# Mutating a nanobody against a polyketide cyclase/dehydrase

The surface this nanobody covers is a set of beta strands and adjoining loops on a Paenibacillaceae polyketide cyclase/dehydrase. Leucines and a methionine lie there among charged and polar side chains.

Target: MSTIRKEILIEAPPEQVWDAVSDIGAVHYRLVPGYTENTLVDGYERTLLLPNGGMTREYIVSIDDEERRMAYAVVEGRMPFLHHHASFQVFPHGDNGAKLIWITDFLPTHLAPEIEARIKRGAEVMKETIEAEAKGGVR

Starting nanobody: QVQLQESGGGLVQPGGSLRLSCAASGDVFSIKFMGWYRQSPGKQRELVATITSKGKTYHVYSVKGRFTISRENAKNAWYLQMNSLKPEDTGVYYCHAQLRGYRNSWGQGTQVTVSS

Here is the predicted structure of the unmutated complex.
Amino acid sequence: MSTIRKEILIEAPPEQVWDAVSDIGAVHYRLVPGYTENTLVDGYERTLLLPNGGMTREYIVSIDDEERRMAYAVVEGRMPFLHHHASFQVFPHGDNGAKLIWITDFLPTHLAPEIEARIKRGAEVMKETIEAEAKGGVR
Amino acid sequence: QVQLQESGGGLVQPGGSLRLSCAASGDVFSIKFMGWYRQSPGKQRELVATITSKGKTYHVYSVKGRFTISRENAKNAWYLQMNSLKPEDTGVYYCHAQLRGYRNSWGQGTQVTVSS
């Protein structure tokens, strides 16, 4: 079994970080611009449209505004997962900052190096994107 | 307000082909994505393919190389050419439009059955 936990320190208020994470239809411009081109939403299902003409299909498992936690699962895409489940959770950090905890559980275990690299890049892009929106009001 | 009407479903043997058609009426200039979803027995509805107003196409990996989405601008119509059909492609196929403002419009669905 494999689990990757990433802590992302974001120089923005926790409520603003949570607003961006919980806006499930806005992944392609509020979280990871350039990594996804668009997002379609139908009920608990979201589909990320990728630059190569493919798509990643996900279930939004839960959105908990009180705990500032969102959980999702990749159910179809390029990666040959047998199982995938992930979560974001937002905590206060320092005076006006936030800590975004990104946990990803998956099988088969041999995917770990590629998943870790993707999480590292995604974390960097999410931090930059969220901080830019908080400073400039870009939405 | 966009109304969608799909057609072209039916019963076909494995390895066969079908072409689904969708015609849109109403506020067609608000359409950002034109597409097809399917609902297999016992499963949730899923996106199969979509095409943008600029003509870029996206397909789910399970149909890549077998299904091709296309559009005909003059008729406000889009199509799903389904080749090399498999029993797992069986389901109700819905044409779909996502409008500006992330609003969705749906057809009533057309049955596709692939069985020997």

The structures and binding effects described here all come from computation, with no experimental measurement behind them. Residues are numbered sequentially along each chain, not by an antibody scheme. Each variant is built on and compared with the reference, the best design so far.

## 1. What does N104Q do in CDR3?

Prediction: N104Q is computed to be strongly unfavorable. The binder's Asn104 hydrogen-bonds to the backbone of target Val41, whereas the glutamine variant has no reliable pose. One extra methylene may carry the amide past its partner. The starting design remains the reference.

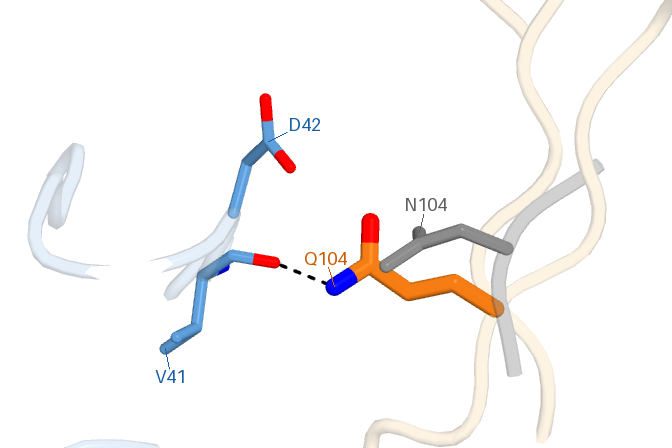
N104Q beside target Val41 and Asp42, with the old side chain gray, the new one orange and the target's residues blue. These views use one predicted model apiece and draw its polar contacts as dashes; the text goes by what most predictions agree on, which may be fewer bonds.

## 2. How does H59F fare in CDR2?

Prediction: The H59F variant is predicted to bind better. Both histidine and phenylalanine make a backbone-to-backbone hydrogen bond with target Gly53, so this contact does not explain the gain. A less polar ring may suit the local fold. H59F joins the reference.

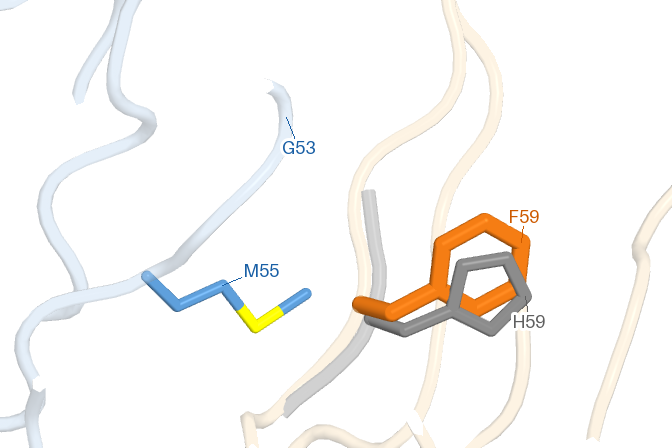
H59F with target Gly53 and Met55.

## 3. What follows from reversing a charge with K32E?

Prediction: K32E is computed to be roughly neutral. Neither lysine nor glutamate at this CDR1 position keeps a steady contact with the target, which probably explains the indifference. The reference keeps Lys32.

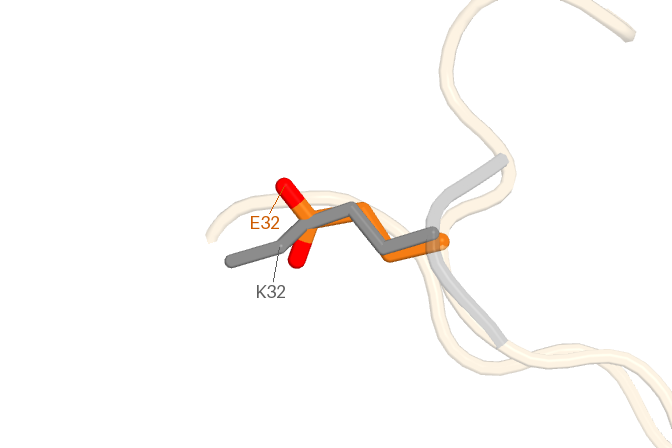
K32E, with no target residue close enough to draw.

## 4. What happens with Q98R in CDR3?

Prediction: This variant is predicted to bind much worse and is set aside. The binder's Gln98 rests against target Leu40, but with arginine the complex cannot be placed with confidence. The added length or charge may be hard to accommodate in this version of the binder.

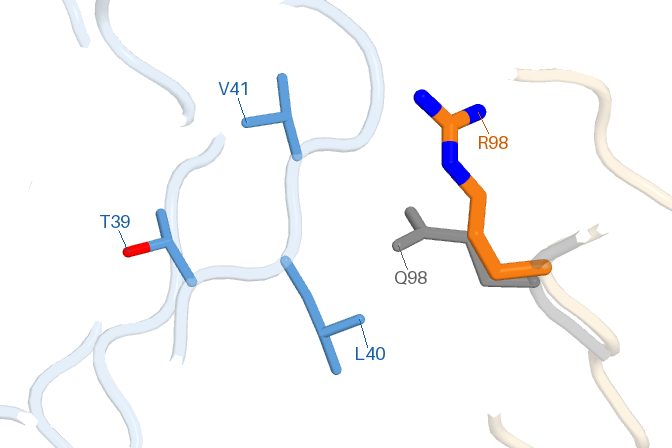
Q98R laid onto the earlier design's pose, near target Thr39, Leu40 and Val41.

## 5. How does F59I compare with the ring it replaces?

Prediction: F59I is computed to be unfavorable, so Phe59 stays. The backbone bond to target Gly53 survives, but the binder's Lys64 loses a hydrogen bond to the backbone of target Asn52. A beta-branched side chain may support this stretch of CDR2 less well than a flat ring.

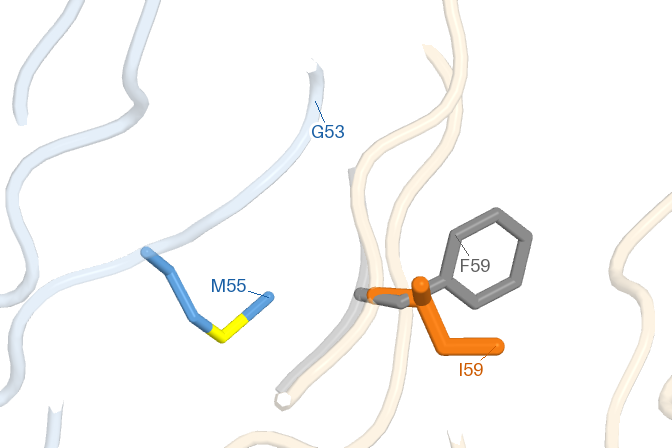
F59I beside target Gly53 and Met55.

## 6. What do T57R and F59W do together?

Prediction: The pair is predicted to bind about as well as the reference and is not kept. Arg57 in the binder only grazes target Gly53, as threonine did. Trp59 retains the backbone bond and also lies against target Gly53 and Gly54.

Elsewhere, contact with target Met55 passes from the binder's Tyr58 to its Val60, and Lys64 loses its bond to target Asn52. Gains and losses may cancel, but the two mutations cannot be judged separately.

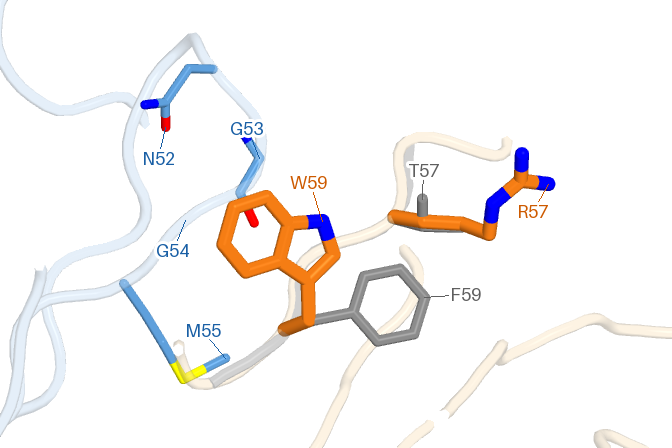
T57R and F59W with target Asn52, Gly53, Gly54 and Met55.

## 7. What is the effect of Y58A in CDR2?

Prediction: Y58A is computed to be highly unfavorable. The binder's Tyr58 hydrogen-bonds to target Glu37 and packs against Leu49, Gly53 and Met55. Alanine has neither the ring nor the hydroxyl for these jobs, and no dependable pose emerges. Tyr58 is retained.

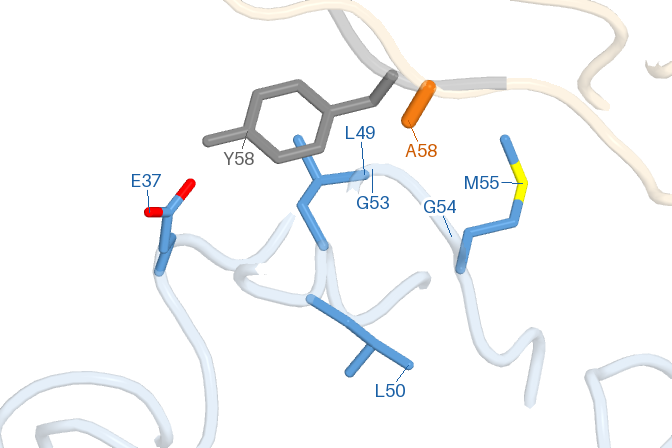
Y58A among target Glu37, Leu49, Gly53 and Met55.

## 8. What about a smaller hydroxyl side chain, Y58T?

Prediction: The threonine variant is predicted to bind far worse, and its placement is uncertain. Threonine holds its hydroxyl close to the backbone, probably too far from target Glu37, and offers little surface to cover Leu49. The reference is unchanged.

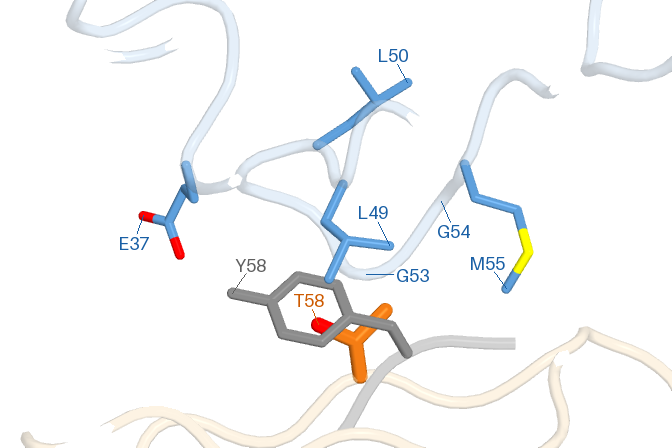
Y58T facing target Glu37, Leu49 and Met55.

## 9. How does the hydrophobic mutation Y58L perform?

Prediction: Y58L is computed to be very unfavorable and is dropped. Leucine could in principle suit target Leu49 and Met55, yet the model finds no convincing binding mode. Hydrophobic bulk without tyrosine's flat shape and hydrogen bond appears insufficient.

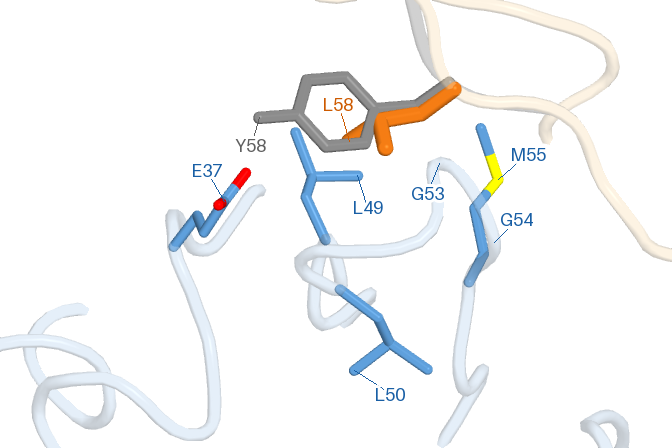
Y58L laid onto the earlier design's pose, near target Glu37, Leu49 and Met55.

## 10. Where does Y58V leave the design?

Prediction: With valine, the binder is predicted to bind much worse, again without a trustworthy pose. The substitutions at this position together suggest that tyrosine's reach, ring and hydroxyl work as a package, though they do not reveal which matters most. Tyr58 stays.

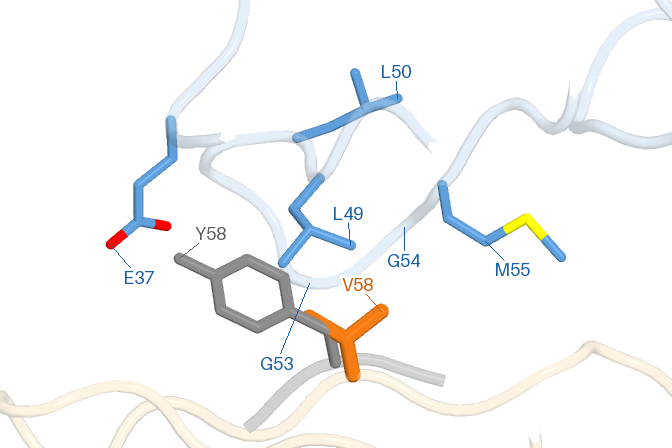
Y58V with target Glu37, Leu49, Gly53 and Met55.

## 11. What comes of removing a methyl group with T57S?

Prediction: T57S is computed to be favorable and enters the reference. Serine, like threonine, only brushes target Gly53, so the visible changes lie elsewhere. The binder's Gln98 gains a hydrogen bond to the backbone of target Val41, Tyr102 settles against that same valine, and Lys64 meets target Gly53.

Meanwhile, salt bridges disappear between binder Arg45 and target Asp42, and between binder Glu46 and target Arg57. The smaller side chain may let the nanobody sit slightly differently.

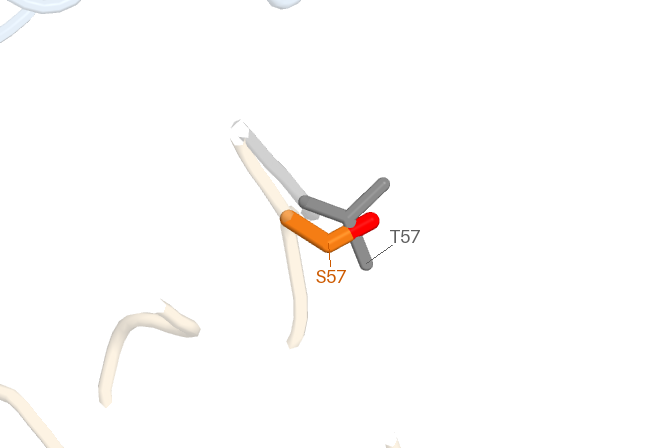
T57S, with no target residue near enough to be shown.

## 12. What is the combined effect of F59I and Q98D?

Prediction: This variant is predicted to bind far worse and is discarded. In the reference, Phe59 bonds to target Gly53 through its backbone, while Gln98 contacts target Leu40 and Val41. The variant gives no reliable pose for comparison. Isoleucine was already computed to be unfavorable, and aspartate adds negative charge near target Asp42, so either could contribute.

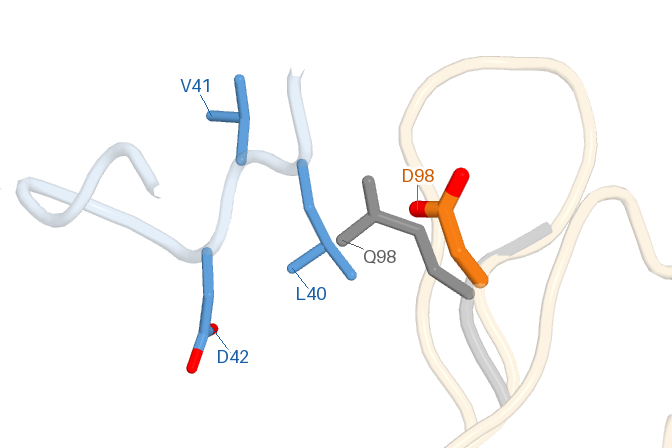
Q98D laid onto the earlier design's pose, beside target Leu40, Val41 and Asp42.

## 13. How does Q98R behave with Ser57 in place?

Prediction: Q98R is again computed to be strongly unfavorable. It replaces a glutamine that now both packs against target Leu40 and bonds to the Val41 backbone, and the resulting pose is unresolved. Ser57 is evidently not enough to accommodate arginine, and the reference stands.

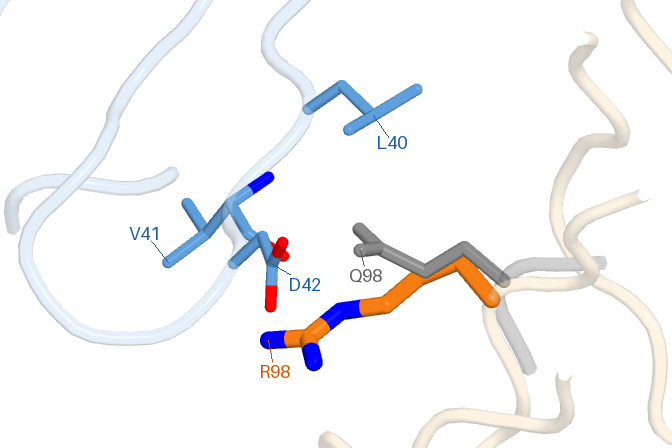
Q98R placed on the earlier design's pose, with target Leu40, Val41 and Asp42.

## 14. What does the shorter side chain of Q98S do?

Prediction: The serine variant is predicted to bind much worse, so Gln98 remains. Ser98 hardly reaches target Leu40 and makes no bond to Val41, suggesting that this position needs length. The binder's Tyr102 and Lys64 also lose their packing on target Val41 and Gly53, respectively. Renewed contacts from binder Gln44 to target Tyr44 and binder Arg45 to target Asp42 do not compensate.

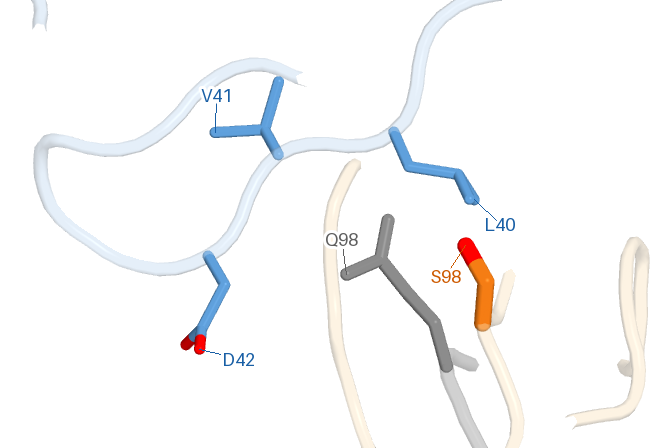
Q98S near target Leu40, Val41 and Asp42.

## 15. What happens when N104R adds a positive charge?

Prediction: N104R is computed to be very unfavorable and is not carried forward. In this reference, Asn104 hydrogen-bonds to target Asp42. Arginine forms a salt bridge there instead, and the binder's Glu46 and Ser62 gain polar contacts with target Arg57 and Glu76, respectively.

However, binder Gln98 loses both target Leu40 and Val41, and binder Tyr102 leaves target Gly25. As with glutamine, a longer side chain at 104 seems to unsettle CDR3, even when its charge is complementary.

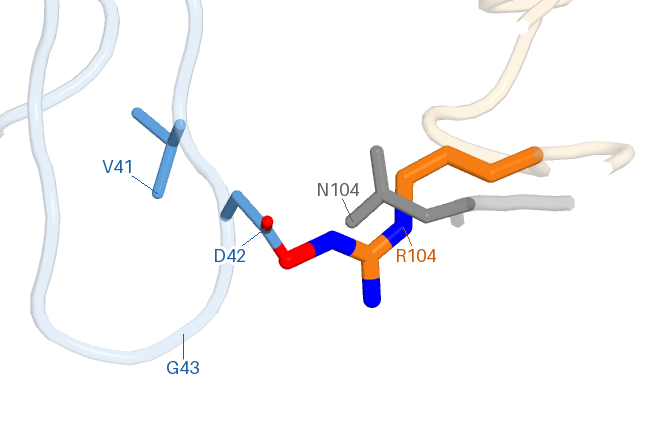
N104R with target Val41, Asp42 and Gly43.

## 16. What results from pairing K32E with Q98R?

Prediction: The double mutant is predicted to bind better and becomes the reference. Arg98 keeps the packing on target Leu40 and trades glutamine's Val41 bond for hydrogen bonds to Asn38 and the Thr39 backbone. Lys32 had grazed target Asn38, while Glu32 has no steady target contact.

The binder's Gln44, Arg45 and Glu46 regain packing or salt-bridge contacts with target Tyr44, Asp42 and Arg57, respectively. Its Tyr102 and Lys64 lose their packing.

Alone, K32E was computed to be neutral on an earlier reference and Q98R strongly unfavorable, so the gain appears to belong to the pair. Replacing Lys32 may remove a repelling charge and let Arg98 approach target Asn38.

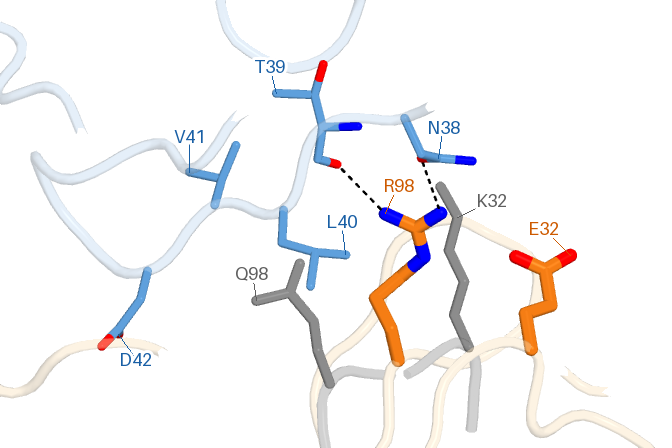
K32E and Q98R with target Asn38, Thr39, Leu40, Val41 and Asp42.

## The resulting design

The best design carries K32E, T57S, H59F and Q98R. It has a confidently modelled interface and is predicted to bind far better than the starting nanobody.

Final sequence: QVQLQESGGGLVQPGGSLRLSCAASGDVFSIEFMGWYRQSPGKQRELVATITSKGKSYFVYSVKGRFTISRENAKNAWYLQMNSLKPEDTGVYYCHARLRGYRNSWGQGTQVTVSS

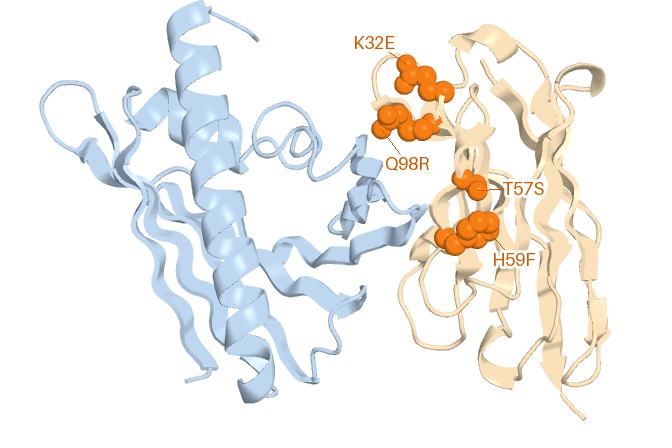
The whole final complex, with the target pale blue, the binder pale orange and the side chains that differ from the start as orange spheres.

## What this target wants from a binder

The predictions favor hydrophobic cover over target Leu40, Leu49 and Met55, supplied by the binder's Phe33, Leu47 and Tyr58, with polar contacts around it. Tyr58 also bonds to target Glu37, and none of its smaller replacements is tolerated. Binder Lys56, Arg45 and Glu46 pair with target Glu37, Asp42 and Arg57, respectively, though they were never mutated.

In CDR2, the models prefer a small serine at 57 and phenylalanine over histidine or isoleucine at 59. In CDR3, they favor a compact asparagine at 104 and a long polar side chain at 98 that reaches the target's strand from Asn38 to Val41: glutamine, or better, arginine accompanied by Glu32. They argue against shortening 98, lengthening 104, or introducing Arg98 while Lys32 remains.